The binder covers a largely hydrophobic patch of strands and adjoining loops on a bacterial T9SS C-terminal target domain-containing protein. It is a 79-residue minibinder that reaches this surface with its first two helices and the loop between them. All structures and binding effects here are computed, not measured.

Target: MLSVKPISENIPNEFQLYQNYPNPFNPSTEIKFSIPNDVHVNIRIYNLTGEEVLTLLDEDKTTGYYSIIFEGSNFASGVYFYKLEAGSFSDVKKMVLIK

Starting binder: DRDEFDALVDRFFEILDALIKKGSPFSRRLAKYEGPIEAVVEALDEAKRNAGSDPEVRRKIYKKVEKALEKLEKAAKAQ

Computed backbone of the complex, before any changes:
Amino acid sequence: MLSVKPISENIPNEFQLYQNYPNPFNPSTEIKFSIPNDVHVNIRIYNLTGEEVLTLLDEDKTTGYYSIIFEGSNFASGVYFYKLEAGSFSDVKKMVLIK
Amino acid sequence: DRDEFDALVDRFFEILDALIKKGSPFSRRLAKYEGPIEAVVEALDEAKRNAGSDPEVRRKIYKKVEKALEKLEKAAKAQ
């Protein structure tokens, strides 16, 4: 049931969406984020025109630092956006896929 | 050269940041630059594939990237 916590001593004080790494990427990139209290989290991927092309994450999360992989193998080279929504917190960042 | 590739990518991101207003990075403003943006991506892709090529080939490809970036900048300023 429970996943292994990556860092037990470091509890985040704030919501944060981090810039993906690598960027540019091919075909995979790591998206990190932090959750300071229990909340429902989603991460959606949008293309350049603002159309949602993938829901990457949509689930309840407890306090912690998190990492998720976006697999871009089935997507064309281009500019994409990833948006984190967690309660009233929202942030969006851009990433570039170059195959 | 990797340093030159990274510099061109940084310039691309700076232009994209300038095109994106606070609060709405996937606004329809960016959609109207889809063609010019795709041209930069294609040129960067070519530069990446040719990282190990002769200096003359690499220089020509980097000129293509430069021209694509200039085109995007000009399109952005026309608005």
């Amino acid at each position: 049931m429970l996943s292994v916590k990556p860092i037990s001593e470091n509890i985040p004080n704030e919501f944060q969406l981090y810039q993906n790494y690598p960027n540019p990427f091919n075909p995979s990139t790591e998206i990190k984020f932090s959750i300071p209290n229990d909340v429902h989290v989603n991460i959606r991927i949008y293309n350049l025109t603002g159309e949602e092309v993938l829901t990457l994450l949509d689930e309840d999360k407890t306090t912690g630092y998190y990492s998720i992989i976006f697999e871009g193998s089935n997507f064309a080279s281009g500019v994409y956006f990833y948006k984190l929504e967690a309660g009233s917190f929202s942030d969006v960042k851009k990433m570039v896929l170059i195959k | 050269d990797r340093d030159e590739f990274d510099a061109l990518v940084d310039r691309f991101f700076e232009i994209l940041d300038a095109l994106i207003k606070k609060g709405s990075p996937f606004s329809r403003r960016l959609a109207k630059y889809e063609g010019p943006i795709e041209a930069v991506v294609e040129a960067l892709d070519e530069a990446k594939r040719n990282a190990g090529s002769d200096p003359e080939v690499r220089r020509k490809i980097y000129k293509k990237v430069e021209k694509a970036l200039e085109k995007l900048e000009k399109a952005a300023k026309a608005q």

Mutations are always in the binder, and each step is compared with the parent, the best design so far.

## Step 1: F13→M, P25→A

F13 in helix 1 rests on target N23 and V96, and P25 in the loop meets target V92. The variant ranks better and becomes the parent. M13 keeps V96, while A25 has no steady contact. Flexible methionine may fit more easily, but the contacts don't explain the gain.

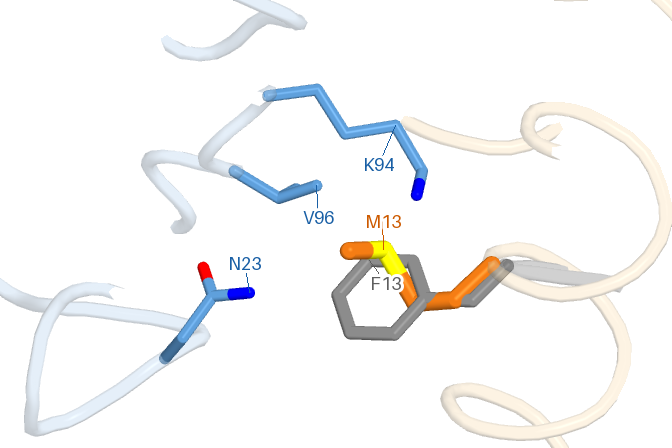
F13→M near target N23, K94 and V96, with the old side chain gray, the new one orange and target residues blue. Dashes in these pictures mark polar contacts in a single prediction; the discussion ignores those that don't recur across predictions.

## Step 2: F12→W, A31→G

F12 in helix 1 lies against target V79; A31 in helix 2 grazes target L48 and T49. Predicted binding is far worse, and the parent stays. The variant cannot be placed reliably. Tryptophan may be too bulky, or glycine may loosen the helix.

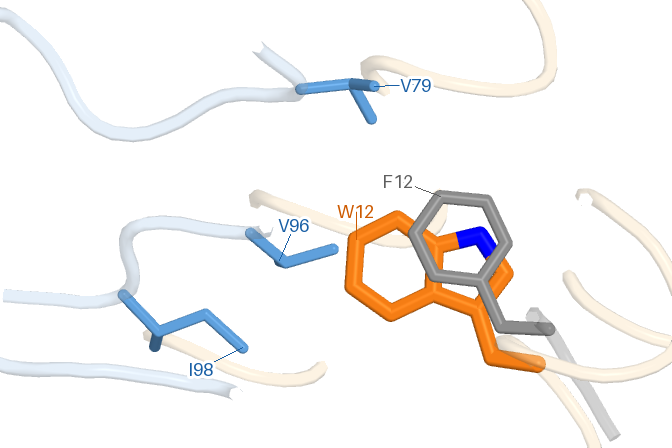
F12→W beside target V79, V96 and I98.

## Step 3: D17→Y, D45→W

D17 in helix 1 forms a salt bridge with target K94. D45 in helix 2 hydrogen-bonds to target S77 and the K99 backbone. The pair ranks far worse and is dropped. No dependable complex emerges, possibly because the salt bridge is gone or the large rings fit poorly.

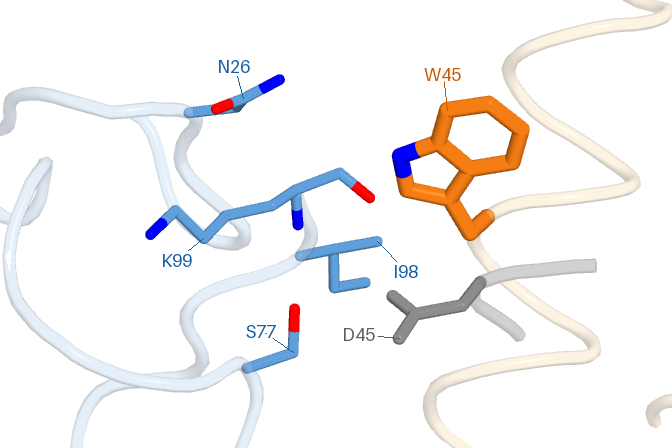
D45→W among target N26, S77, I98 and K99.

## Step 4: L16→D, V41→Y

L16 in helix 1 leans on target K94, and V41 in helix 2 covers target S77 and G78. This variant is predicted to bind far worse and is discarded. Its position is uncertain. Aspartate may put a charge in a nonpolar setting, and tyrosine may crowd the target backbone.

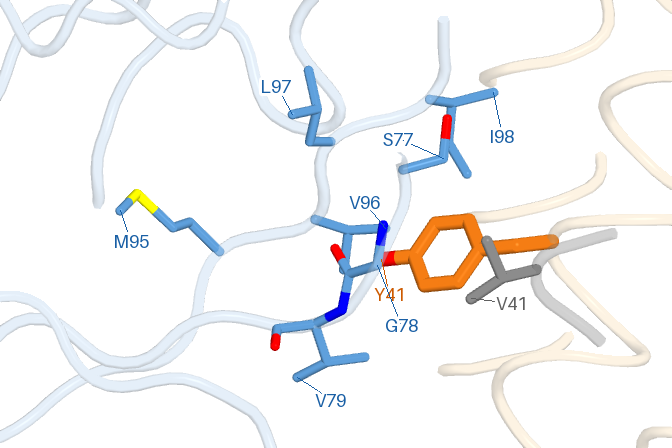
V41→Y near target S77, G78 and I98, overlaid on the parent's pose.

## Step 5: F26→P, E34→Q, I37→M

F26 in the loop touches target Y46 and F81, while E34 and I37 in helix 2 meet target L48. The trio ranks better and is carried forward. P26 keeps the aromatic partners and adds L48 and G50. Q34 and M37 stay on L48, though binder L30 loses F81. Proline may stiffen the loop in a useful shape, but its share of the gain is unknown.

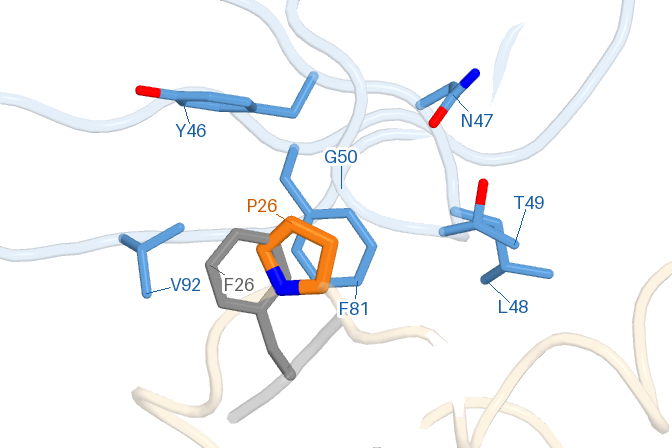
F26→P with target Y46, L48, G50 and F81.

## Step 6: R28→Q, V41→S

In helix 2, R28 brushes target T49, and V41 still covers target S77 and G78. The result ranks far worse, leaving the parent in place. No clear binding arrangement is found. Small, polar serine plausibly gives up valine's hydrophobic cover, although R28→Q may contribute.

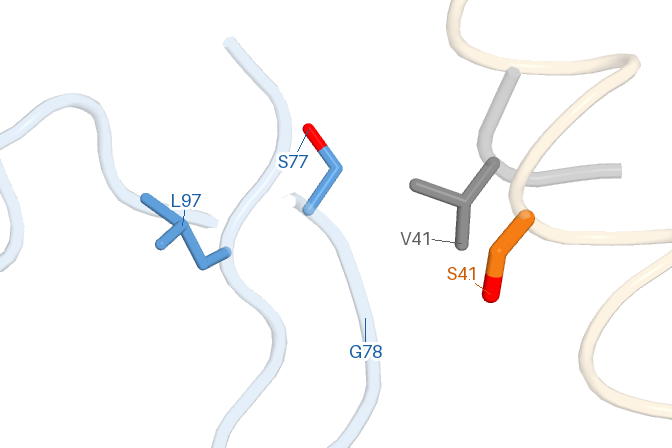
V41→S beside target S77, G78 and L97.

## Step 7: R28→K, L44→M

R28 has only its light contact with target T49, and L44 in helix 2 rests on target I98. The ranking is about unchanged, so the parent is retained. K28 and M44 repeat those contacts, as might be expected when charge and hydrophobicity are conserved.

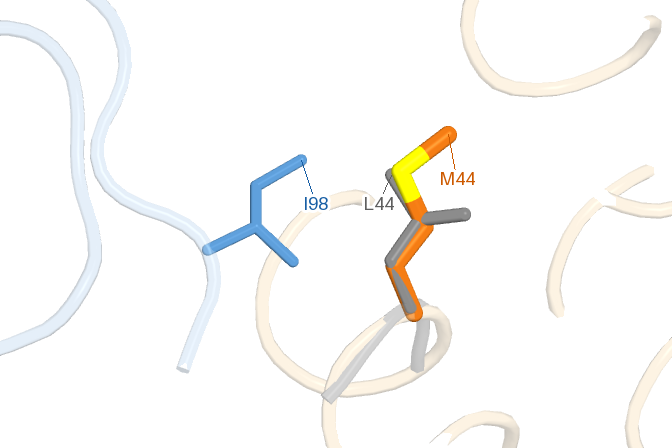
L44→M next to target I98.

## Step 8: P26→M, S27→M

In the loop, P26 sits against target Y46, L48, G50 and F81, and the S27 backbone hydrogen-bonds to that of target L48. The variant ranks far worse and is set aside. Its placement is unreliable. These longer side chains may disturb the loop shape that aligns the backbones.

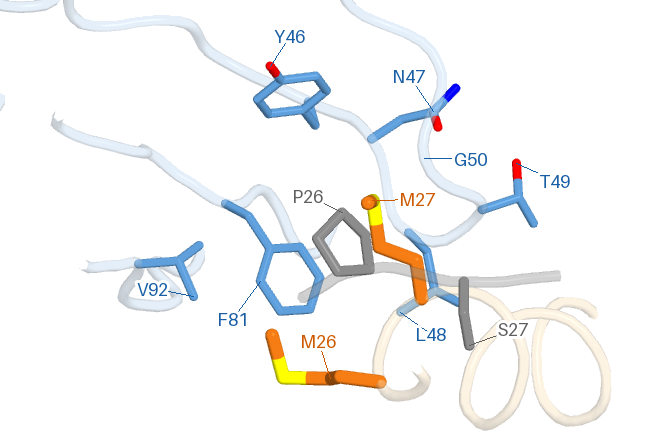
P26→M and S27→M near target Y46, L48 and F81, overlaid on the parent's pose.

## Step 9: M13→F, S27→R, Y33→K

M13 touches target P24 and V96, S27 makes its backbone bond to target L48, and Y33 in helix 2 skims L48. Binding is predicted to be far worse, and none is kept. The model finds no convincing complex. The starting design accommodates F13, so suspicion falls more on the new positive charges near hydrophobic L48.

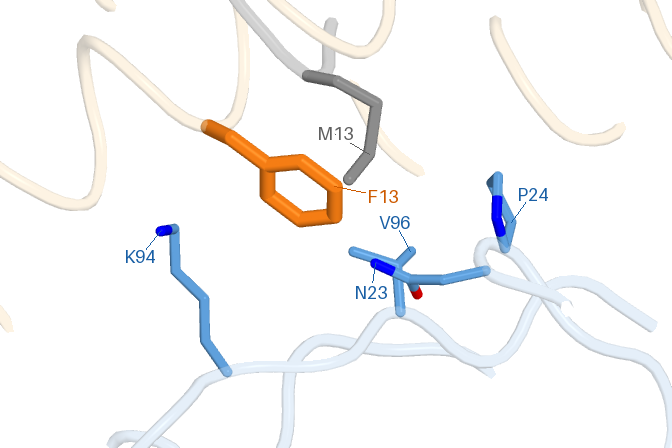
M13→F with target N23, P24 and V96.

## Step 10: L30→F

L30 in helix 2 lies against target L48. This single mutation ranks better and joins the parent. F30 stays on L48, probably covering it more broadly. Elsewhere, binder F12 gains target I98, L16 gains V96, and K48 bonds to the K99 backbone. Binder Q34 slips away from L48, V41 leaves G78, and D45 loses its S77 bond, so the benefit may involve wider resettling.

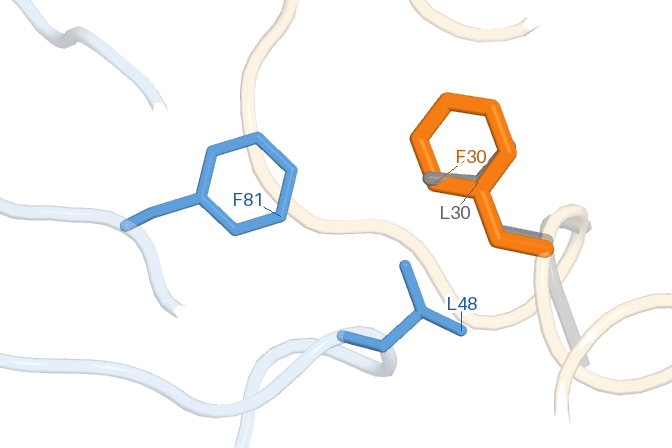
L30→F beside target L48 and F81.

## Step 11: P26→A, Q34→E

P26 contacts target Y46, G50 and F81, while Q34 only grazes target L48 and T49. The pair ranks far worse and is not adopted. No trustworthy arrangement results. Since earlier parents tolerate E34, the likelier cause is alanine, which offers the target's aromatics less surface than proline or phenylalanine.

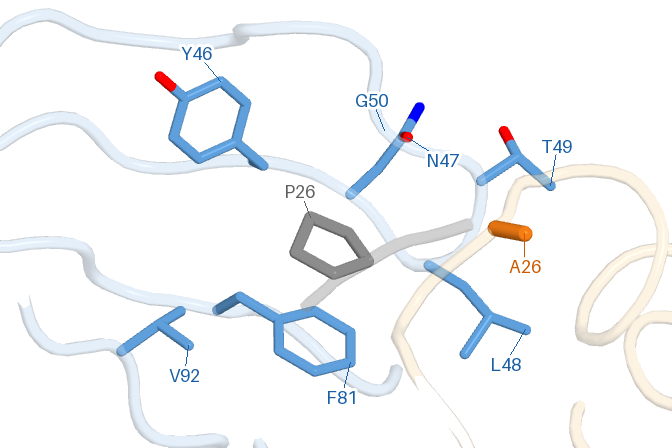
P26→A near target Y46, G50 and F81, overlaid on the parent's pose.

## Step 12: F5→Y, D45→A

F5 in helix 1 has no steady contact, and D45 now just brushes target K99. Predicted to bind better, this variant becomes the parent. Y5 lightly touches target I98, and A45 skims I98 and K99. Binder Q34 regains L48 and V41 regains G78, while the contacts gained in step 10 disappear. Alanine may steady the helix, but the contacts offer no clear explanation.

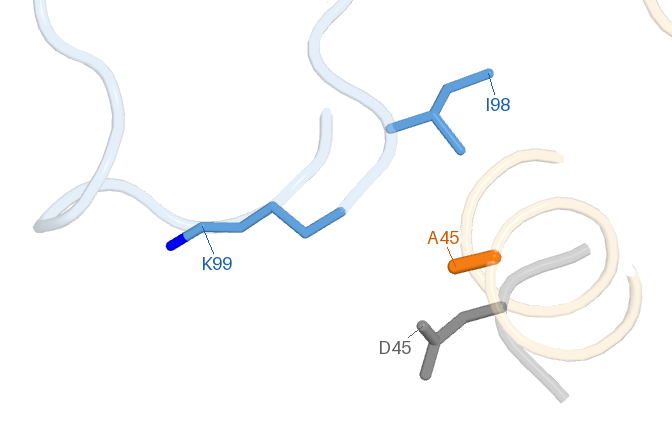
D45→A beside target I98 and K99.

## Step 13: P26→M, R59→E

P26 meets target Y46, G50 and F81; R59 in helix 3 has no steady target contact. The variant ranks far worse, and the parent stands. M26 keeps the aromatics but loses G50, and E59 remains out of contact. Binder L16 gains K94 and A25 gains V92, but the backbone hydrogen bonds from I20 to K94 and S27 to L48 vanish. This suggests a shifted loop, though the charge reversal could also matter.

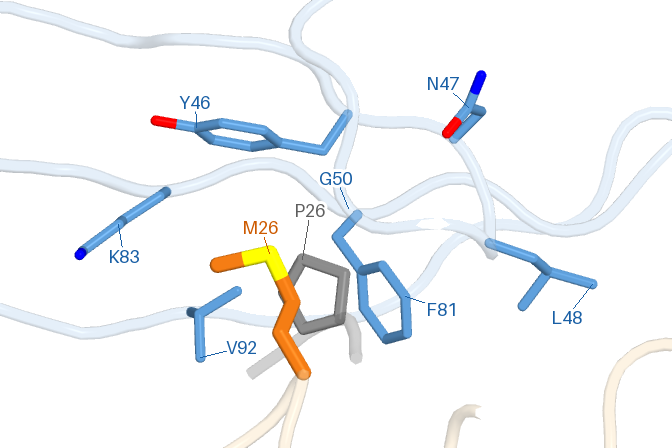
P26→M with target Y46, L48, G50 and F81.

## Step 14: F30→Y, V41→L

F30 rests on target L48, and V41 on target S77, G78 and I98. Together the mutations rank better, and both are kept. Y30 holds L48, while L41 keeps S77 and I98 but leaves G78. In helix 1, F12 gains I98, M13 gains N23 and L16 gains V96. Binder I20 loses its hydrogen bond to K94, and K48 its bond to I98. Improved hydrophobic packing may outweigh those losses.

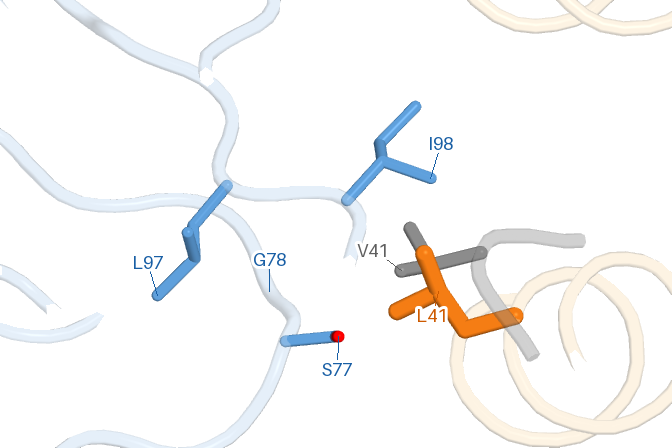
V41→L near target S77, G78 and I98.

## Step 15: F12→Y, D17→P

F12 lies against target I98, and D17 pairs with target K94. This combination is predicted to bind far worse and is dropped. Y12 keeps I98, but P17 has no steady contact. Binder I20 gains L48 and V79, while M37 loses L48. Proline removes the salt bridge and probably distorts helix 1, though tyrosine's hydroxyl may also cost something.

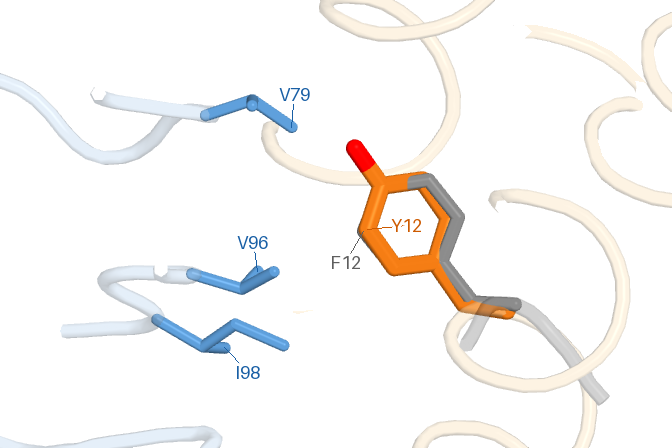
F12→Y beside target V79, V96 and I98.

## Step 16: M37→T, L41→T

M37 spans target L48 and V79, and L41 touches target S77 and I98. The variant ranks worse, so the parent remains. T37 retains only V79, and T41 trades I98 for G78. Binder K48 recovers its bond to the I98 backbone, but helix 1 loses the contacts gained in step 14. Threonine is probably too short and polar to cover these hydrophobic residues.

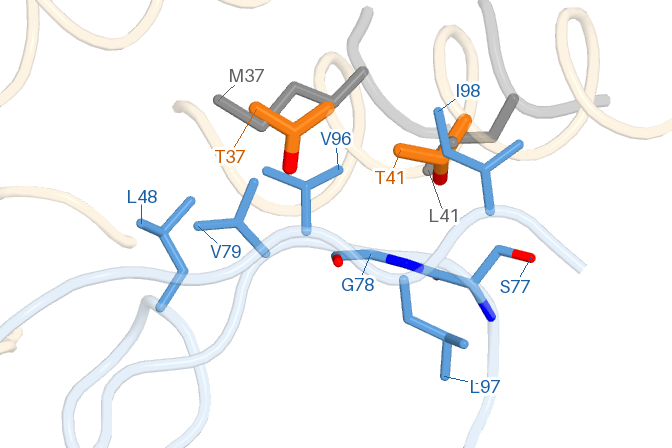
M37→T and L41→T with target L48, S77, V79 and I98.

## What the target wants

The best design comes from step 14. It ranks far better than the start, with a confidently predicted interface, and carries F5→Y, F13→M, P25→A, F26→P, L30→Y, E34→Q, I37→M, V41→L and D45→A.

Final binder: DRDEYDALVDRFMEILDALIKKGSAPSRRYAKYQGPMEAVLEALAEAKRNAGSDPEVRRKIYKKVEKALEKLEKAAKAQ

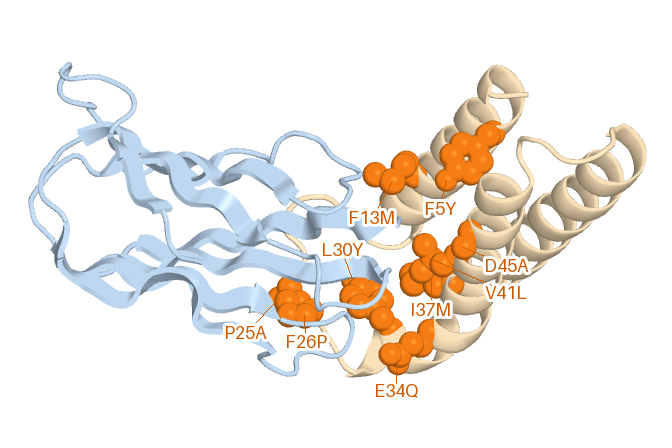
The final complex, with the target pale blue, the binder pale orange and side chains that differ from the start as orange spheres.

The predictions favor a hydrophobic face on helix 1, with binder V9, F12, M13 and L16 covering target P24, V79, V96 and I98, and acidic D17 beside target K94. In the loop they favor I20 against target F81 and K94, and compact, rigid P26 against Y46, G50 and F81. The backbones of binder S27 and R28 hydrogen-bond to target L48 and T49.

On helix 2, they favor an aromatic at position 30 over target L48, the only gain traced to a single mutation. Medium-sized hydrophobic side chains suit position 37, across target L48 and V79, and position 41, against S77 and I98.

Most other evidence comes from combined mutations, so the cautions are tentative. The predictions disfavor larger aromatics at 12, charge at 16, loss of the acid at 17, alanine or methionine at 26, long side chains at 27, threonine at 37, and tyrosine or small polar residues at 41.